Mutating a nanobody against the cell division protein ZapA

The target was ZapA, a bacterial cell division protein, here from Minwuia. The site was a largely helical surface with an adjoining loop, and it mixed hydrophobic and charged side chains.

Target sequence: MPHVTVSINGRDHVIGCGEGEEDRVRQLAAFVDKRATELVDGGMKVPDARLMMMTALMIADELATAYEELDAARAGGGSDGEANDGRAREIADRLEALAERMESFSSTG

Starting binder, a nanobody (VHH) of 115 residues: QVQLQESGGGLVQAGGSLRLSCAVSGITISRAINYWYRQAPGKQRELVAIILPAGVTFYADSAKGRFTISRDNTKNTVYLQMDNLKPEDTAVYYCNAEYGGVNYWGQGTQVTVSS

Predicted structure:
Amino acid sequence: MPHVTVSINGRDHVIGCGEGEEDRVRQLAAFVDKRATELVDGGMKVPDARLMMMTALMIADELATAYEELDAARAGGGSDGEANDGRAREIADRLEALAERMESFSSTG
Amino acid sequence: QVQLQESGGGLVQAGGSLRLSCAVSGITISRAINYWYRQAPGKQRELVAIILPAGVTFYADSAKGRFTISRDNTKNTVYLQMDNLKPEDTAVYYCNAEYGGVNYWGQGTQVTVSS
């Protein structure tokens, strides 16, 4: 089983993953790290567990918003939202892939 | 085209208050992550406050208890209420909206707090 080392908020984590999934795990970790780092760089002085909870809430809110926008785009199809629909589709695709990965991880773990 | 325009900056005495506004066009702020940042002379830009689509807020330690981020979705405008201002709050304040993985920046508004 391959392993990758990822850094989140300046701490290394060794994570086992599926063969050929190493780059994907690095990309996911980089996304989490970006959110956590934004909070820390803003001067948040919170314990790591709270920082990770805040980070997870930001990501979950983005996912929920992307699903709401996807539902709206499918139902409405309005001309005013065509440029926003394209961007919403890009985000929804990325977050849906993340959600599928999280569901798979949760099933195995 | 997405545009963010800050306003409400100016000169104020220590202990005073200012309310910054960020008028946003081209995206819906209730579906974005909205930030306030500031940059003092000779310092790196730092995060001040965040409001999530669900209305959850986070604050930097330097702003907690004195600053309040809020929004008016009907006016598509984000606010930063700054109370009990101190000289160290002197900076250019920037709003940022993150939508679709893209960050959109305003041009900034100067806040100067005199002692």

All structures and outcomes here were computed, and none was checked by experiment. Residues are numbered sequentially along each chain, without an antibody numbering scheme, and CDR1 to CDR3 are the binder's variable loops. At each step a script mutated the best design so far, and mutations were carried forward only where stated.

Step 1. I33Y changed a CDR1 residue with no assignable contacts, since the starting design had no reliable placement on ZapA. The modeled complex suggested that the mutation loosened binding relative to the start. The variant could not be placed reliably either, so no contacts explained the difference.

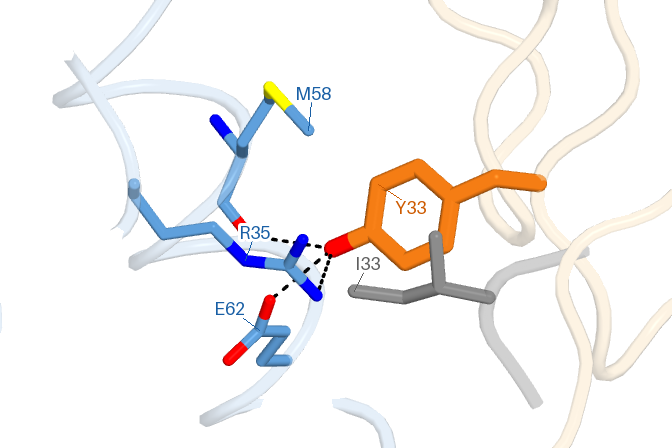
Binder mutation I33Y near target R35, M58 and E62, with the old side chain in gray, the new one in orange and target residues in blue. These views use one predicted model apiece and draw its polar contacts as dashes; the discussion ignores those that don't recur across predictions.

Step 2. P53R and A54M replaced neighbors in CDR2 of the still unplaced starting design. They made for a far better predicted binder, which became the best design so far. Binder R53 formed a salt bridge with target D61 and packed against target D61 and T65, although it lay near the similarly charged target R35. Binder M54 also rested on target D61, and both new residues made backbone hydrogen bonds to it. Engaging this aspartate plausibly anchored the loop, but neither mutation could be credited alone.

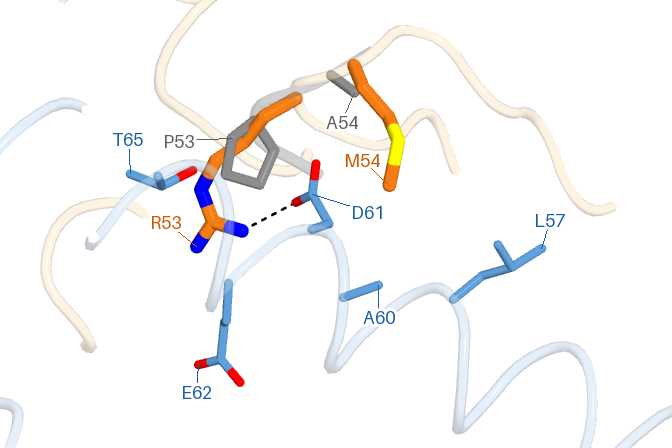
Binder mutations P53R and A54M with target L57, A60, D61, E62 and T65.

Step 3. R53F and E98D were examined next, at binder residues that formed salt bridges with target D61 and, from CDR3, target R35. Predicted binding was greatly diminished, and the nanobody no longer had a dependable position. Phenylalanine has no charge and aspartate has less reach than glutamate, so both bridges may have been lost together.

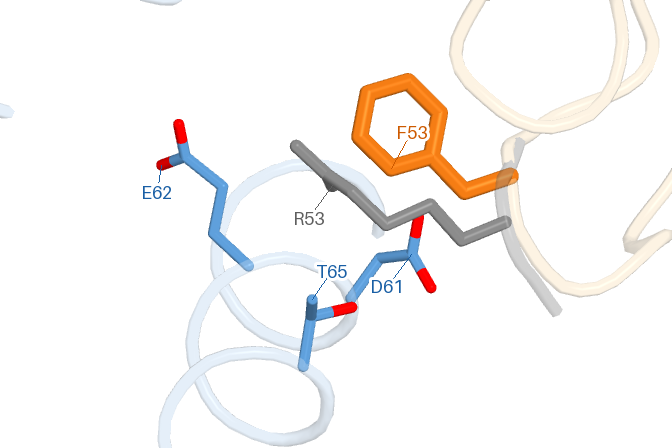
Binder mutation R53F with target D61, E62 and T65.

Step 4. V56L lengthened a CDR2 side chain that only grazed target L57. The variant was expected to bind more tightly than the best design so far, and it was carried forward. The leucine packed against target L57, probably because its extra carbon closed a small gap. In the binder's framework, Y37 gained contact with target G42, while binder D61 gained a backbone hydrogen bond with target K45 and packing against target V46. Binder L47 and L52 gave up packing against target G42 and L57, respectively.

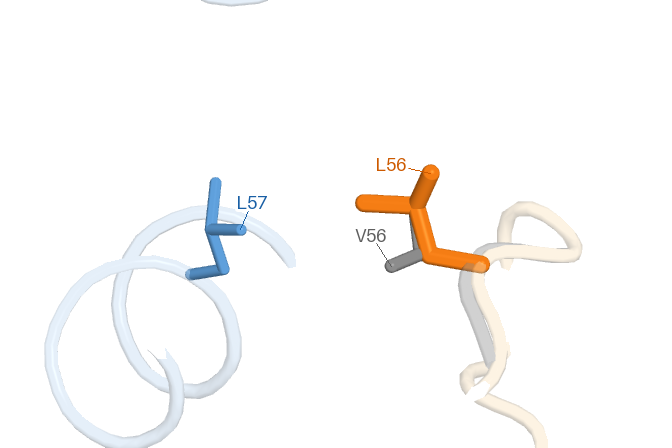
Binder mutation V56L beside target L57, with the old binder laid onto the new pose.

Step 5. R31F in CDR1 and E98D altered the binder's salt-bridge partners for target E69 and R35. Compared with the best design so far, the pair was predicted to reduce affinity sharply. Binder F31 merely brushed target T65 and E69, binder D98 held no lasting contact, and binder D61 let go of the target loop. Losing both charge pairs was the likely cause, though their shares could not be separated.

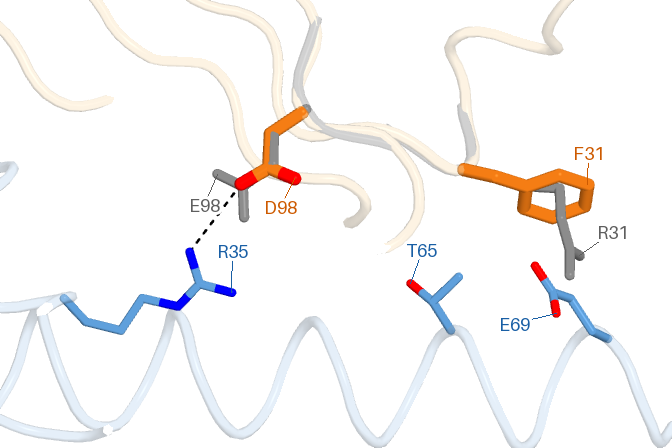
Binder mutations R31F and E98D with target R35, T65 and E69, the old binder laid onto the new pose.

Step 6. I50L and M54L changed CDR2 residues that packed against target M44 and D61, respectively. In the prediction, they weakened affinity greatly. Binder L50 lay against target M58 instead, binder L54 kept its backbone hydrogen bond but lost its packing, and binder D61 came off target V46. Both swaps preserved hydrophobic character, which suggested that side-chain shape mattered at one or both positions.

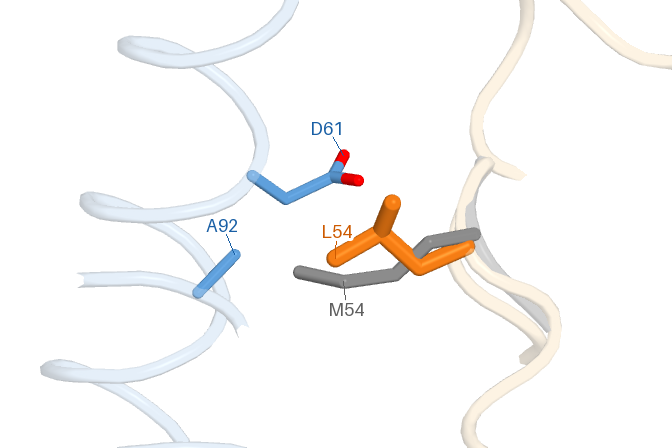
Binder mutation M54L with target D61 and A92, the old binder laid onto the new pose.

Step 7. L52G removed a CDR2 side chain lying against target M58 and D61, and Y99A trimmed a CDR3 residue with no persistent contact. Modeling suggested much looser binding, with no trustworthy arrangement of the complex. Glycine offers no side chain for packing and makes a loop more flexible, so L52G was the likelier cause, although binder Y99 might have supported the nanobody's own structure.

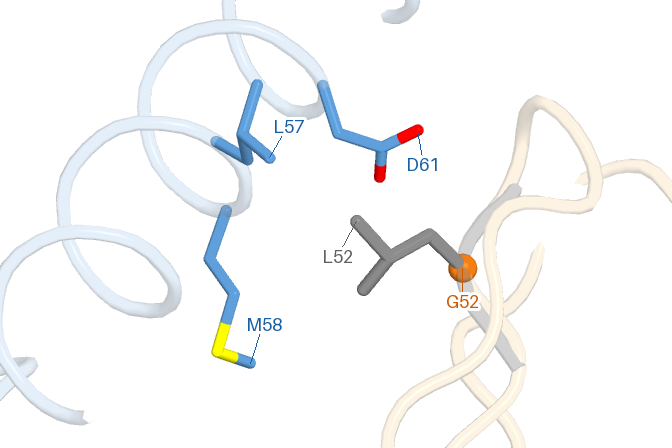
Binder mutation L52G with target L57, M58 and D61, the variant laid onto the earlier design's pose.

Step 8. L56I reshaped the binder's contact with target L57, while Y99W enlarged the unengaged CDR3 tyrosine. Together they made for a worse predicted binder. The isoleucine scarcely reached target L57, the tryptophan found no stable partner, and binder D61 lost its packing against target V46. Isoleucine, like the original valine, branches close to the backbone, and that shape seemed less able to span the gap.

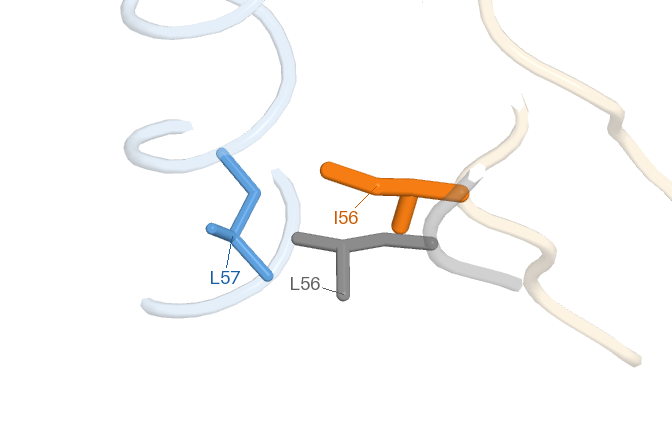
Binder mutation L56I beside target L57.

Step 9. R53K exchanged the arginine that engaged target D61 and T65, and Y59W replaced a CDR2 tyrosine that skimmed target M44, V46, R50 and M54. Computed binding was essentially unaffected, and neither mutation was kept. Binder K53 retained the backbone hydrogen bond to target D61 and the packing against target T65, but its salt bridge was with target E62. The tryptophan made the same light contacts as the tyrosine. This acidic patch apparently accepted either positive side chain.

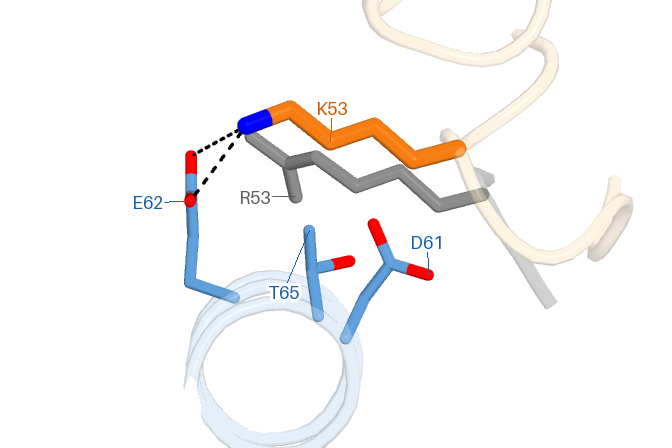
Binder mutation R53K with target D61, E62 and T65.

Step 10. F58W enlarged a CDR2 ring resting on target M54 and L57, and Y59V shrank its lightly engaged neighbor. The variant was expected to bind less tightly than the best design so far. The nanobody shifted, with its W58 now against target M44 and M54 and its V59 lacking any steady partner. Binder L47, I50 and L52 gained packing, but binder I50 left target M44 and the backbone hydrogen bond to target K45 disappeared. The bulkier ring may have forced this rearrangement.

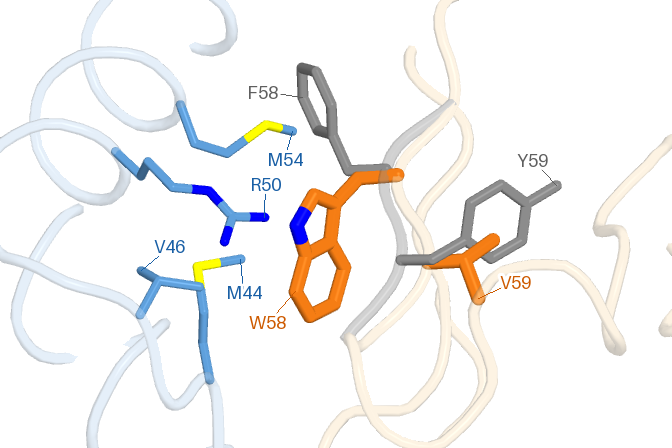
Binder mutations F58W and Y59V with target M44, V46, R50 and M54, the old binder laid onto the new pose.

Step 11. R53N and M54H replaced the two binder residues hydrogen-bonded to target D61. They were predicted to reduce affinity by a large margin. Both kept their backbone bonds and added others, the asparagine to target D61 and T65, and the histidine to target D61 and E68. However, the salt bridge was gone, and binder D61 lost its hold on target K45 and V46. Polar groups must shed water to bond with each other, so the added hydrogen bonds may have repaid little of that loss.

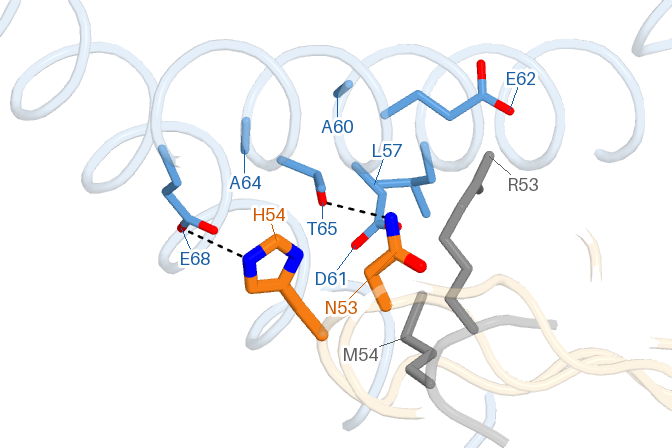
Binder mutations R53N and M54H among target residues including D61, A64, T65 and E68.

Step 12. F58L replaced the ring that packed against target M54 and L57, and Y59W replaced the tyrosine that brushed target M44, V46, R50 and M54. The pair improved predicted affinity and gave the new best design so far. Binder L58 packed against target M54 alone, and binder W59 still made only glancing contacts. Binder K64 no longer sat near target R50, so relief of charge repulsion may have helped. Y59W had also been part of the neutral pair in step 9, which hinted at F58L without isolating it.

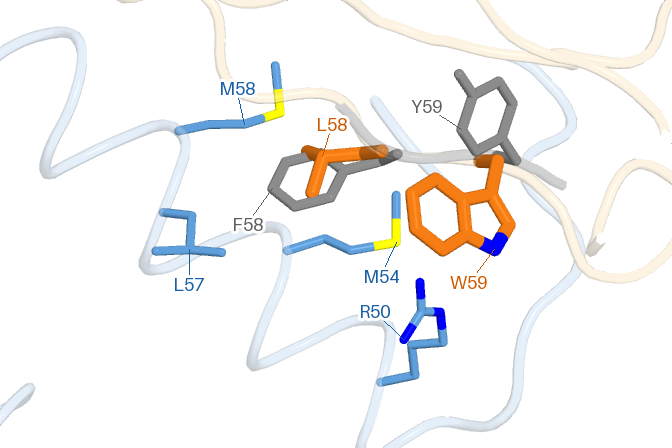
Binder mutations F58L and Y59W with target R50, M54, L57 and M58.

Step 13. Y35F removed the hydroxyl from a CDR1 residue lying on target M58, and I50M changed a binder contact with target M44. The modeled complex pointed to much looser binding. Binder F35 had no lasting contact, and binder M50 packed against target M58. Backbone hydrogen bonds to target G42 and K45 vanished, as did packing against target V46. As in step 6, replacing binder I50 coincided with a poorer hold on the target loop, suggesting that isoleucine helped seat it.

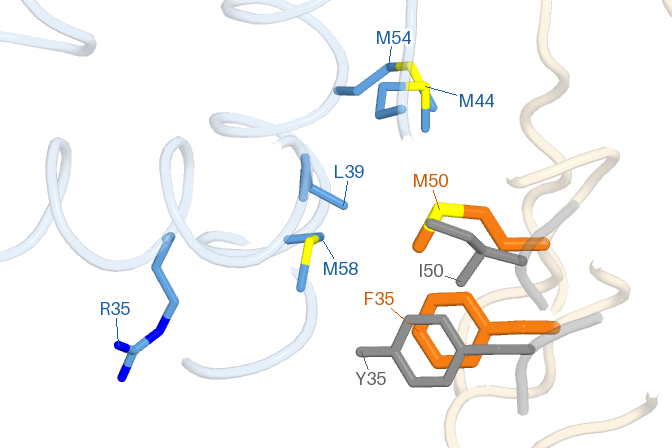
Binder mutations I50M and Y35F with target R35, L39, M44, M54 and M58.

Step 14. L58T put a small polar residue where the binder's leucine had packed against target M54. On its own, it made for a far worse predicted binder. The threonine still touched target M54, and both it and the backbone of binder W59 hydrogen-bonded to target R50. Yet binder I33 and Y35 came away from target M58, and binder L47 lost its backbone bond with target G43. The new polar contacts seemed to come at the expense of a better fit elsewhere.

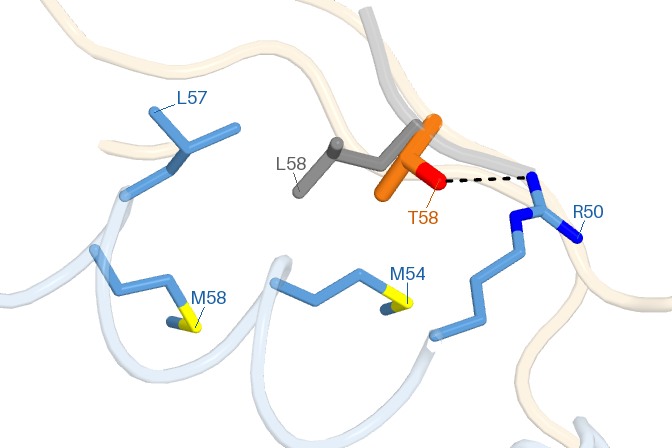
Binder mutation L58T with target R50, M54, L57 and M58.

Step 15. L56F and E98L were examined together, one at the contact with target L57 and the other at the salt bridge with target R35. Modeled binding was diminished. Neither new side chain engaged the target consistently, and binder I33 and Y35 again left target M58. Leucine could not replace a charge pair, and the rigid ring apparently fitted binder position 56 poorly despite being hydrophobic.

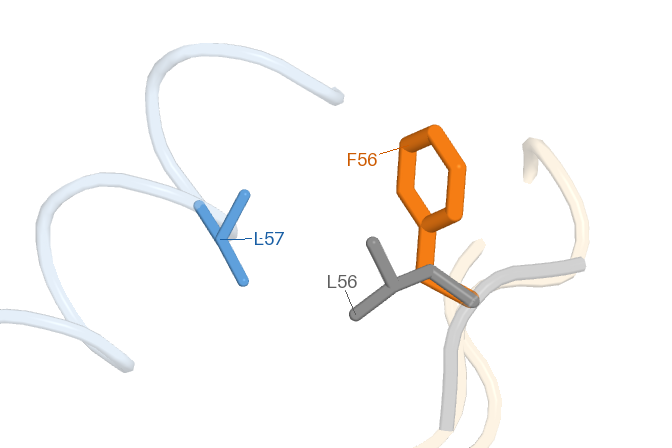
Binder mutation L56F beside target L57.

Step 16. I33V shortened a CDR1 contact with target M58, and R53Y replaced the arginine paired with target D61. The variant was expected to bind less tightly than the best design so far. Binder Y53 kept the backbone hydrogen bond and lay against target D61 and E62 without a salt bridge, while neither V33 nor Y35 of the binder packed against target M58. The missing charge, the missing packing or both could have been responsible.

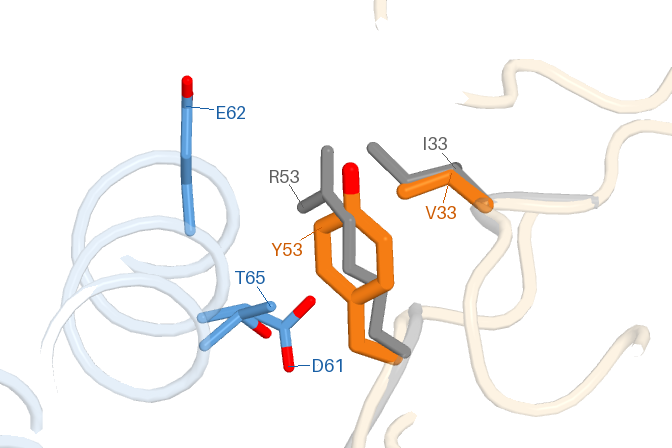
Binder mutations R53Y and I33V with target D61, E62 and T65, the old binder laid onto the new pose.

Step 17. R53L changed the same arginine at target D61, and L58I moved the branch point of the side chain on target M54. The pair was predicted to reduce affinity severely, and no credible binding position remained. An uncharged, oily residue probably suited the acidic patch poorly, though the isoleucine may also have contributed.

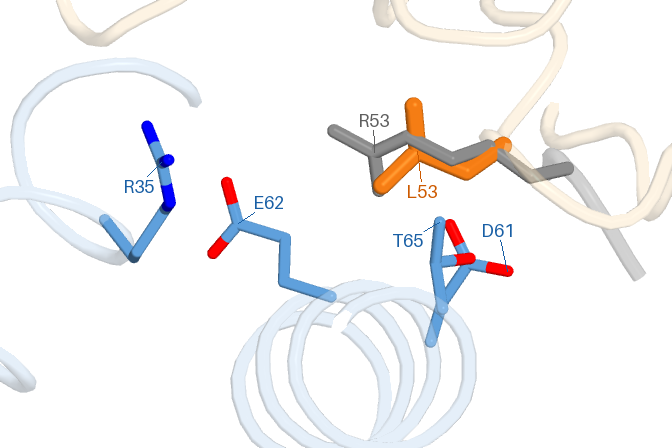
Binder mutation R53L with target R35, D61, E62 and T65.

Step 18. L58E introduced a negative charge at the binder's contact with target M54. It greatly weakened computed affinity and left the nanobody's placement uncertain. Although target R50 was nearby as a possible partner, the cost of putting a carboxylate beside target M54, L57 and M58 probably outweighed any attraction.

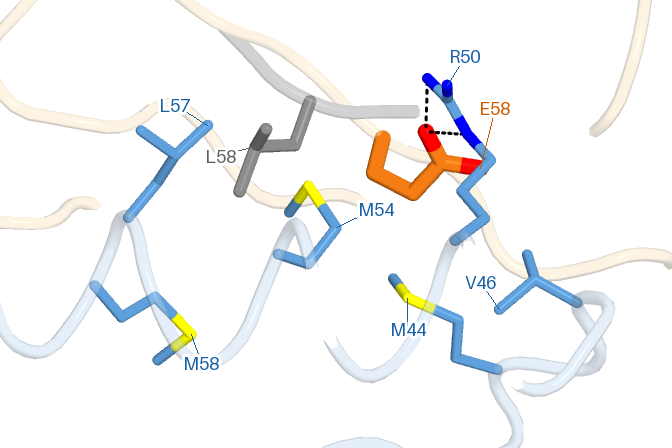
Binder mutation L58E with target M44, V46, R50, M54, L57 and M58.

The best design overall came from step 12 and carried P53R, A54M, V56L, F58L and Y59W. It was predicted to bind far better than the start, with a confidently modeled interface.

Final sequence: QVQLQESGGGLVQAGGSLRLSCAVSGITISRAINYWYRQAPGKQRELVAIILRMGLTLWADSAKGRFTISRDNTKNTVYLQMDNLKPEDTAVYYCNAEYGGVNYWGQGTQVTVSS

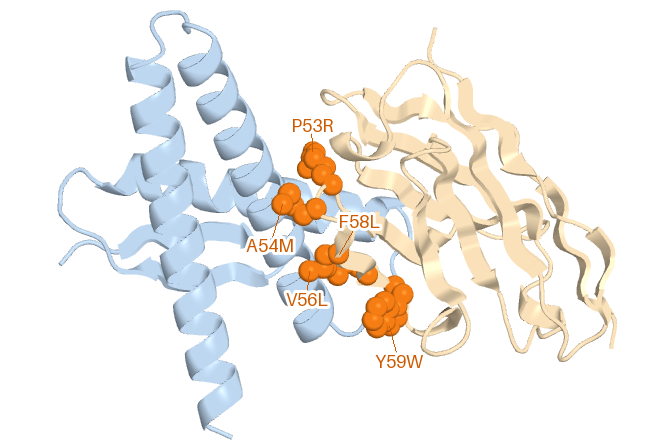
The whole final complex, with the target in pale blue, the binder in pale orange and the side chains that differ from the start as orange spheres.

The predictions favored a binder that matched the charges on ZapA's helices. Binder position 53 did best with a positive side chain, arginine or apparently lysine, facing target D61 and E62. Beside it, binder M54 made a backbone hydrogen bond to target D61 and, in the final design, packed against target A64 and E68. Binder R31 and E98 supplied salt bridges to target E69 and R35.

On the hydrophobic surface, the predictions favored leucine at binder positions 52, 56 and 58, against target M58, L57 and M54 respectively, with binder I33 and Y35 also covering target M58. Binder I50 and framework residues Y37, L47 and D61 held the target from G42 to V46, partly through backbone hydrogen bonds. The evidence was most direct at binder positions 56 and 58, where mutations were made singly.

The predictions disfavored variants that gave up salt bridges, put polar or charged residues at binder position 58, or replaced binder I50, L52 or L56. Extra hydrogen bonds did not make up for lost charge pairing or packing, and even similar hydrophobic side chains were often not interchangeable.